The site on this actinomycete DUF7489 domain-containing protein posed a mixed chemical problem: a binder had to cover small hydrophobic side chains on strands and loops while accommodating the acidic and basic groups among them. A series of nanobody variants was ranked against it, each made from the best design so far, called the template. All structures and binding effects here were computed, and only experiments could confirm them.

Target sequence: MSDSWEGVVLRKSRGLLDGSNLYRRLTIRLADGTAVKVRVDRDVWNNVTVGDTVSKAPGRKPVIVD

Starting nanobody: EVQLLESGGGLVQPGGSLRLSCAASGFTFDVPAESWVRQAPGKGPEWVSGIFKSSNFIYYADSVKGRFTISRDNSKNTLYLQMNSLRAEDTAVYYCARIAVDEDGVPRDYRGQGTLVTVSS

Predicted starting complex, target first:
């Protein structure tokens, strides 16, 4: 997956790694038609809604695009 | 009932131009992304171009950059693809596609029936 992308959130998911670490992921439809899962911080995950656009710049965390 | 209807395809000589249109109707939901997808005989689908509503981000496949231009007329709920400098390898059925989020918050993919573009001498 490239270090830079934009996409539409198809799904939110969360779970535990090894029963001790919570991970939060978004399933994102990218501009080239592929769907990928990306791990995001709690604040992004909590504030994003399915159908939102999320943008990732090189070296930066994913952000919600209003 | 939601519908996407492509038009503007046809037979054109290499170097020619065509403008494809996609009229949308029945979408009462949020539509965060719209795109053009083509499928040449014997090949899988290729995302040619797309536009993301909230960010104004526009995507073009490398094979069409500088020759194709995507645009949207919101007043007519119509997506366009201006295709210039057409080549034989652009021959394909062109579909418009949308991601729409319905009332239940579920994102769904929609695609029209397509319009045939043939680039031939």
């Amino acid at each position: 997956m490239s270090d830079s992308w934009e996409g539409v959130v198809l799904r939110k998911s969360r779970g535990l790694l090894d029963g001790s670490n919570l991970y939060r992921r978004l399933t994102i439809r990218l501009a080239d038609g592929t769907a990928v899962k990306v791990r995001v911080d709690r604040d992004v995950w909590n504030n994003v809604t399915v159908g939102d656009t999320v943008s990732k710049a090189p070296g930066r965390k994913p952000v919600i695009v209003d | 009932e939601v519908q996407l209807l492509e038009s503007g395809g046809g037979l054109v000589q290499p170097g020619g131009s065509l403008r494809l249109s996609c009229a949308a109707s029945g979408f009462t939901f949020d539509v965060p992304a719209e795109s053009w997808v083509r499928q040449a005989p014997g090949k899988g689908p290729e995302w040619v171009s797309g536009i993301f509503k909230s960010s104004n981000f526009i995507y073009y496949a490398d094979s069409v950059k500088g020759r194709f231009t995507i645009s949207r007329d919101n007043s007519k709920n119509t997506l366009y693809l201006q295709m210039n400098s057409l080549r034989a390898e652009d021959t394909a059925v062109y579909y418009c596609a949308r991601i729409a989020v319905d009332e239940d918050g579920v994102p769904r993919d929609y695609r029209g029936q397509g319009t045939l573009v043939t680039v031939s001498s």

Numbering runs sequentially along each chain, not by an antibody scheme. At the start, the binder's CDR2 lay against target E6, A31 and their neighbours, CDR1 touched target V8, and framework W47 met target D32 and G33. CDR3 covered target V8, L10 and V50 and formed a salt bridge to target R29.

The first step, G105->K in CDR3, left predicted affinity about the same. Glycine had grazed target V50, and lysine only skimmed the target stretch from T49 to D52. Nearby contacts were exchanged with no evident net benefit, and the starting design remained the template.

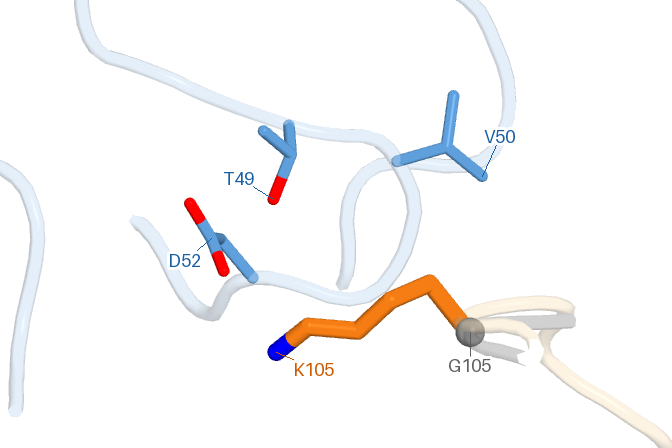
G105->K is shown near target T49, V50 and D52, with the old residue gray, the new one orange and target residues blue. Each close-up shows one of several predicted models, with close polar atoms joined by dashes; some don't hold up in repeat predictions, and the text doesn't count them.

With A33->L in CDR1, predicted affinity rose, and the variant became the template. Alanine had brushed only target V8, whereas leucine also lightly touched R29, L30 and A31. The larger side chain may have filled spare room, outweighing losses that included a hydrogen bond from binder S54 to target T53.

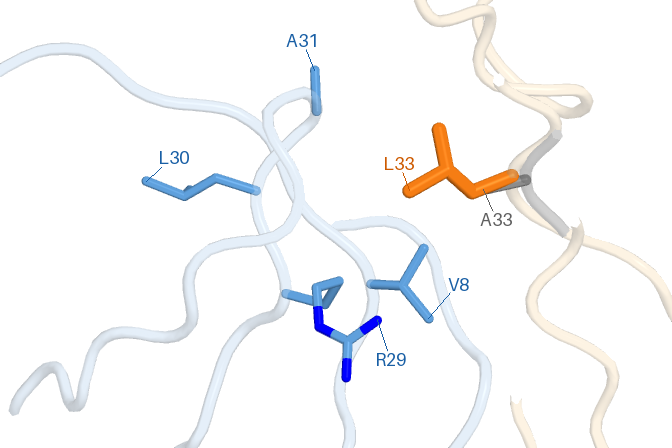
A33->L is shown with target V8, R29, L30 and A31.

S54->H in CDR2 raised predicted affinity and was carried forward. Serine had rested against target V65, and histidine extended that contact to D66. The added reach may have helped, although this small difference was thin evidence for a cause.

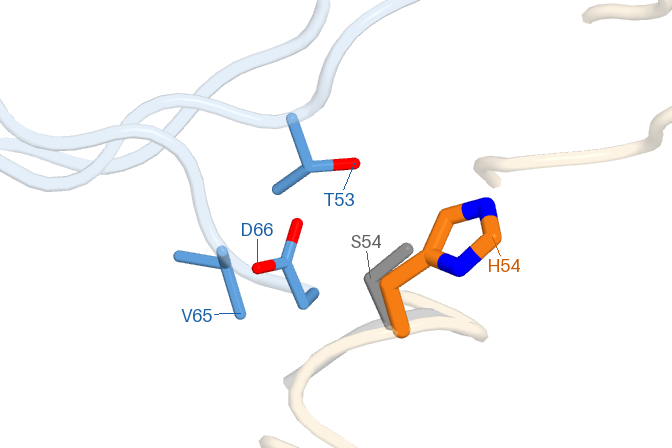
S54->H appears beside target T53, V65 and D66.

After I99->L in CDR3, predicted affinity rose, and leucine joined the template. Isoleucine had by then packed only against target R29, while leucine also met V8 and L10. Moving the branch one carbon outward probably fitted this hydrophobic patch better, even as binder H54 loosened from target V65.

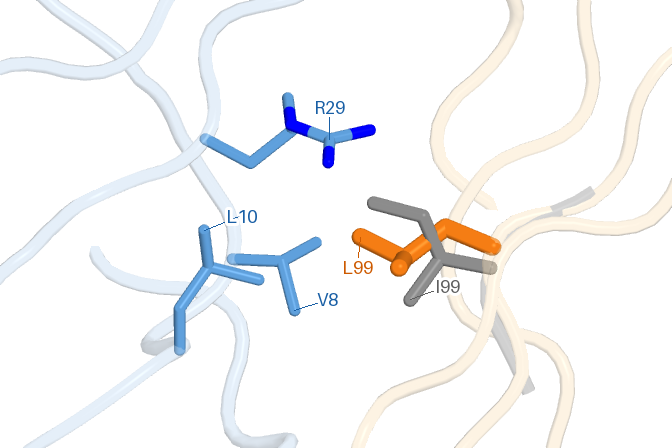
I99->L is drawn with target V8, L10 and R29.

L33->Y made little difference to predicted affinity, so leucine stayed. Tyrosine lay against target A31 and hydrogen-bonded to its backbone, replacing leucine's scattered light contacts. The two side chains seemed to be comparable ways of using the space that alanine had left.

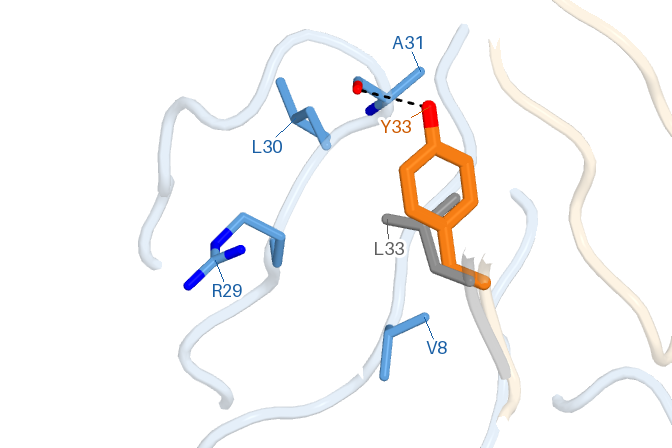
L33->Y is shown among target V8, R29, L30 and A31.

D109->Y in CDR3 lowered predicted affinity sharply and was not kept. Aspartate had formed the salt bridge with target R29, and tyrosine could lean on that arginine but could not balance its charge. Hydrogen bonds from binder W47 to target A31 and binder Y59 to target E6 also vanished, so the cost probably went beyond the ion pair.

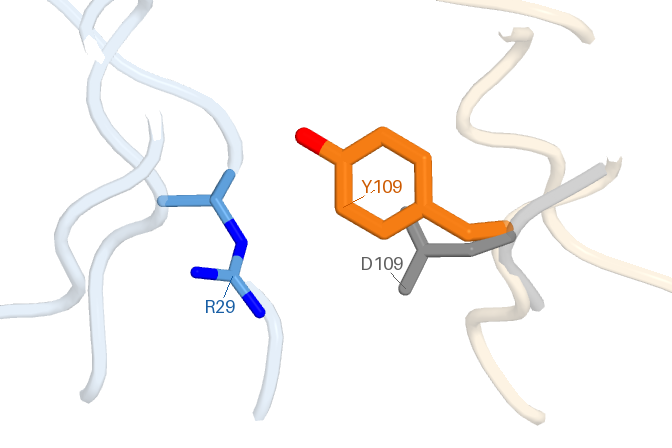
D109->Y appears next to target R29.

With P107->R in CDR3, predicted affinity fell steeply, and the template kept proline. Its ring had sat against target L10 and V50. Arginine retained only the L10 packing and brought a positive charge close to target R29, suggesting repulsion on top of lost hydrophobic contact.

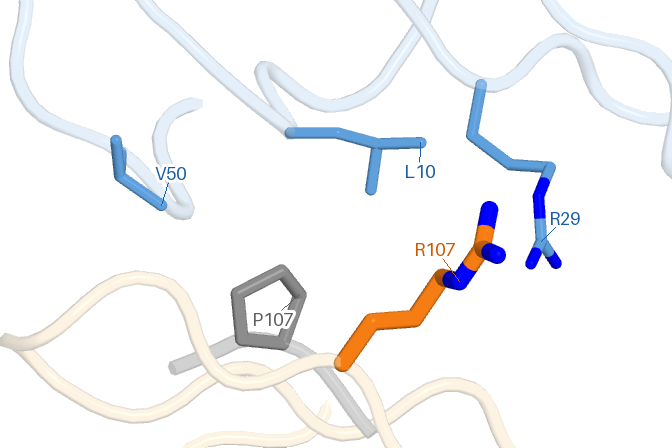
P107->R is drawn with target L10, R29 and V50.

H54->G left predicted affinity essentially level and the template unchanged. Histidine now only grazed target T53, V65 and D66, and glycine made no lasting contact. Binder S55 lost its hydrogen bond to target E6, while binder F57 gained contact with target S55. In this template, the histidine side chain appeared dispensable.

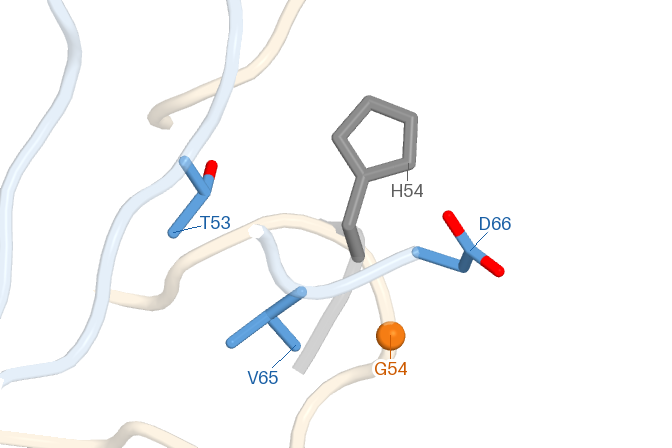
H54->G is shown near target T53, V65 and D66.

P32->W in CDR1 caused a large fall in predicted affinity and was dropped. Proline had rested on target V8, and tryptophan spread further, onto L10, V50 and G51. However, binder L99, V101 and P107 lost their packing against target V8, G51 and V50, respectively. The bulky ring apparently crowded CDR3 off surface it had already covered.

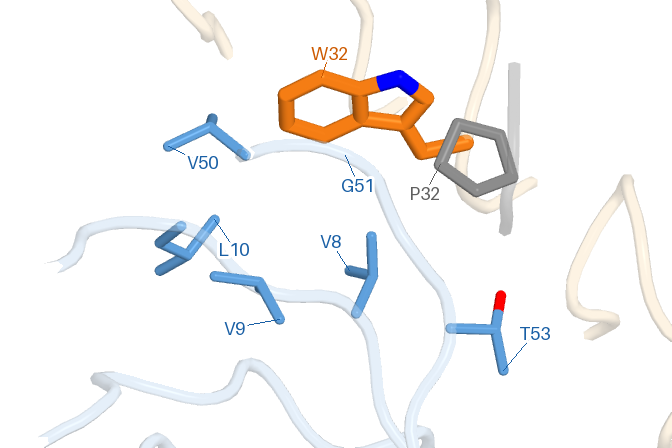
P32->W appears with target V8, L10, V50, G51 and neighbouring residues.

On substituting Y59->N in CDR2, predicted affinity fell, so tyrosine was retained. Asparagine still touched target A31 but lacked tyrosine's hydrogen bond to target E6, presumably because it was too short. Binder F52 also lost contact with target T53.

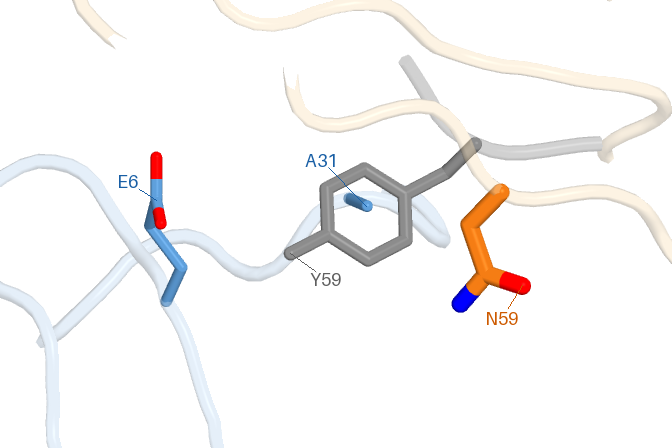
Y59->N is drawn beside target E6 and A31.

Y59->D lowered predicted affinity and was set aside. Aspartate made no hydrogen bond to target E6 and hardly reached A31, and binder F52 again parted from target T53. Because neutral asparagine had also fared worse than tyrosine, lost reach was a simpler explanation than charge.

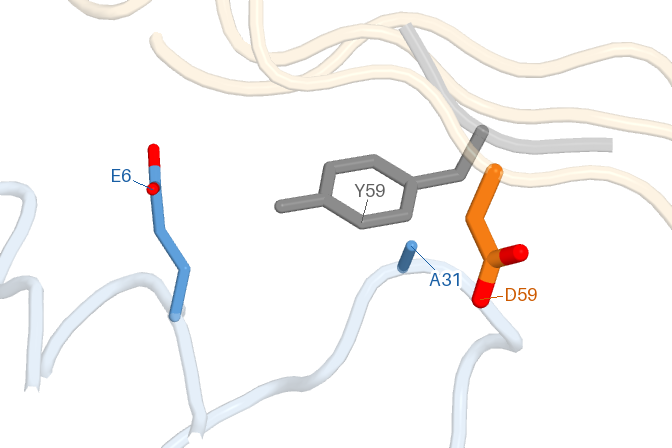
Y59->D is shown with target E6 and A31.

Following P32->L, predicted affinity fell, and proline remained. Leucine kept the contact with target V8 and added G51, but binder V101 lost that same G51 and binder F52 lost target T53. This looked like a milder form of the crowding inferred for tryptophan.

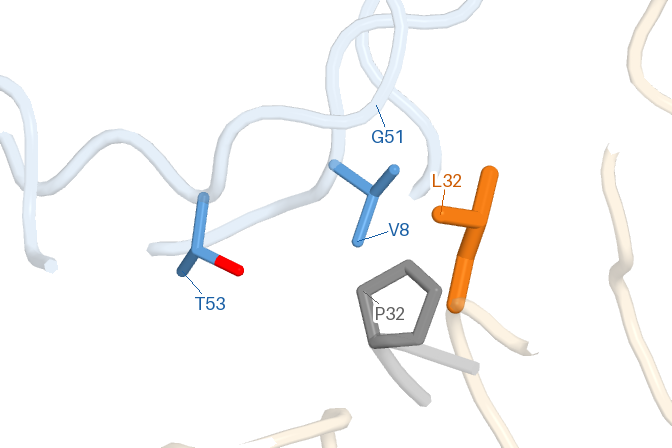
P32->L appears near target V8, G51 and T53.

L99->D sent predicted affinity far down and was not adopted. Aspartate gained a salt bridge to target R29 but gave up leucine's packing against target V8 and L10, and binder W47 and Y59 lost their hydrogen bonds. Another charge beside an already paired arginine probably could not repay the cost of placing a carboxylate at a hydrophobic patch.

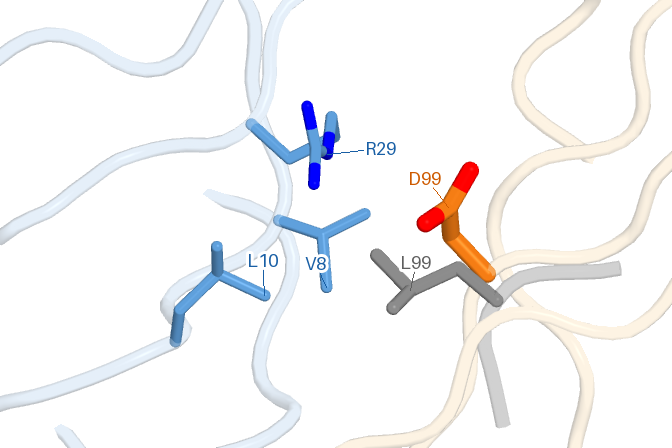
L99->D is drawn with target V8, L10 and R29.

With F52->N in CDR2, predicted affinity fell, leaving the template as it was. The phenyl ring had spanned target E6, G7, V8, A31 and T53, whereas asparagine offered only a hydrogen bond to E6. The binder shifted, pressing its L33 closer to the target while its W47 and S55 lost hydrogen bonds. The broad ring seemed to help set the pose.

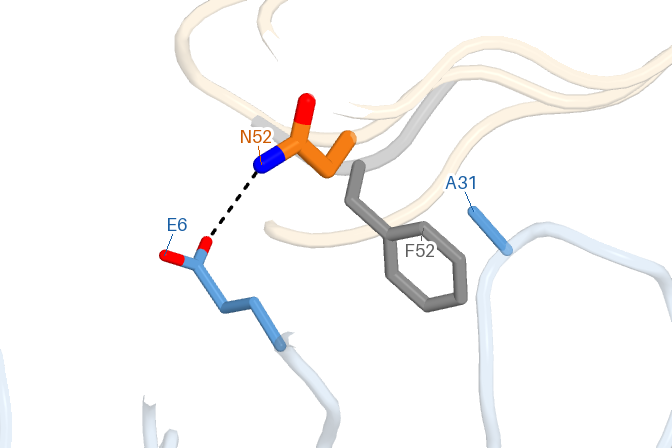
F52->N is shown with target E6 and A31, the old binder laid onto the new pose.

The combined step D30->N + H54->S + G105->K raised predicted affinity and became the template. In CDR1, asparagine brushed target G51 just as aspartate had. Serine settled against target V65, which histidine had only grazed, and both the lysine and binder V101 now packed against target V50. Better coverage of these valines may have helped, but no single substitution could be credited, and G105->K alone had been neutral in the starting design.

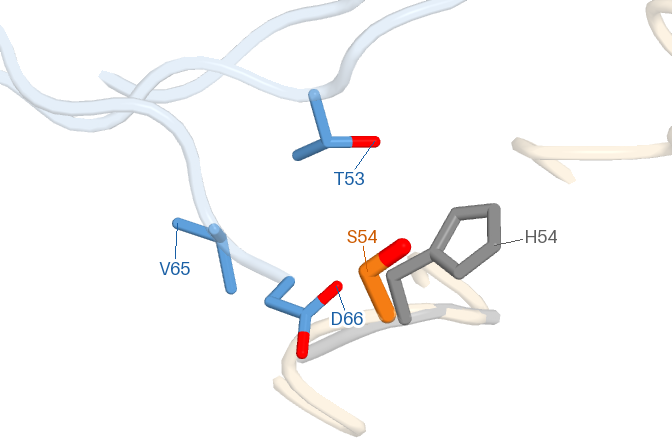
H54->S is drawn beside target T53, V65 and D66.

F57->R in CDR2 brought a rise in predicted affinity and was carried forward. Phenylalanine had lain against target E6, and arginine preserved that packing while adding a salt bridge. A long side chain with a positive tip plausibly suited both the stem and the carboxylate of the glutamate.

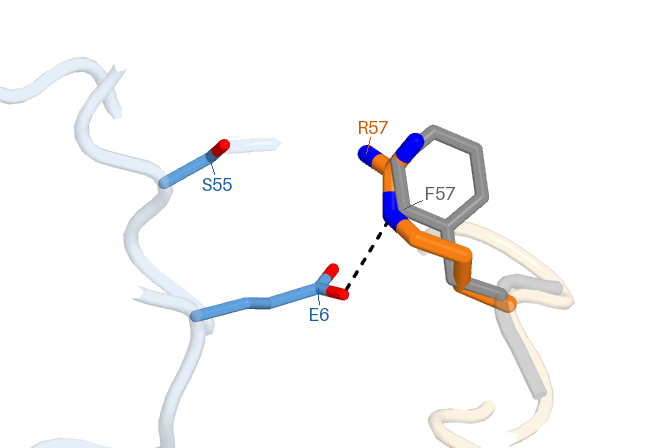
F57->R appears with target E6 and S55.

With Y59->R, predicted affinity fell, and tyrosine stayed. Arginine maintained contact with target A31 but lost tyrosine's hydrogen bond and packing with target E6, and formed no salt bridge in return. Together with asparagine and aspartate, it suggested that this position depended on tyrosine's shape and the placement of its hydroxyl.

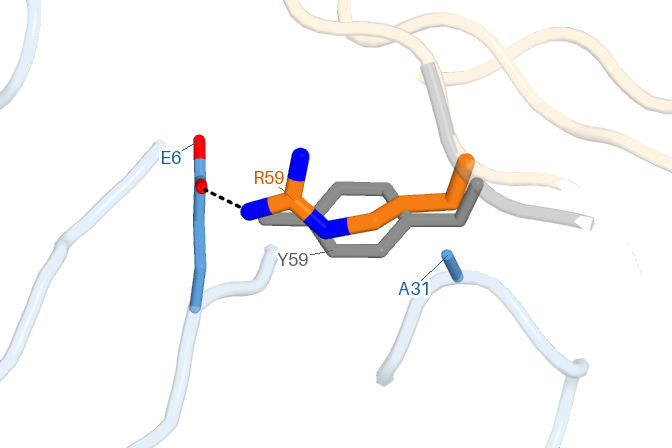
Y59->R is shown beside target E6 and A31.

The best design overall differed from the start by D30->N + A33->L + F57->R + I99->L + G105->K, with position 54 back at serine. Its predicted affinity was far above that of the start, and its interface was modelled with confidence.

Final nanobody: EVQLLESGGGLVQPGGSLRLSCAASGFTFNVPLESWVRQAPGKGPEWVSGIFKSSNRIYYADSVKGRFTISRDNSKNTLYLQMNSLRAEDTAVYYCARLAVDEDKVPRDYRGQGTLVTVSS

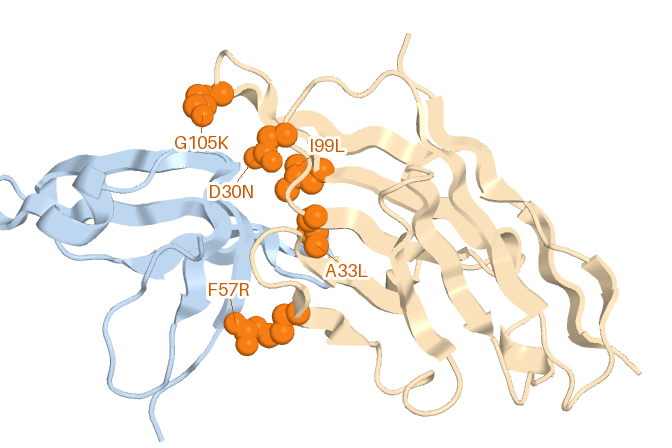
The whole final complex is shown with the target pale blue, the binder pale orange and the side chains that differ from the start as orange spheres.

The predictions favored a closely fitted hydrophobic core with a charged partner for each of target R29 and E6. Binder P32, L99, V101 and P107 covered target V8, L10, V50 and G51, with compact proline preferred at 32 and 107 and leucine at 99. Binder F52 supplied a broad aromatic face, and position 33 did about equally well with leucine or tyrosine. Target R29 was best met by acidic D109, and target E6 by basic R57 together with hydrogen bonds from binder Y59 and S55. Binder W47 bonded to the backbone of target A31, although it, like binder S55 and V101, was never varied. Position 54 was tolerant.

The predictions disfavored bulk at binder position 32, a carboxylate at 99, positive charge at 107, removal of the acid at 109, and loss of the aromatic residues at 52 and 59. A new salt bridge accompanied higher predicted affinity where the existing packing survived, and much lower predicted affinity where hydrophobic packing was given up for it.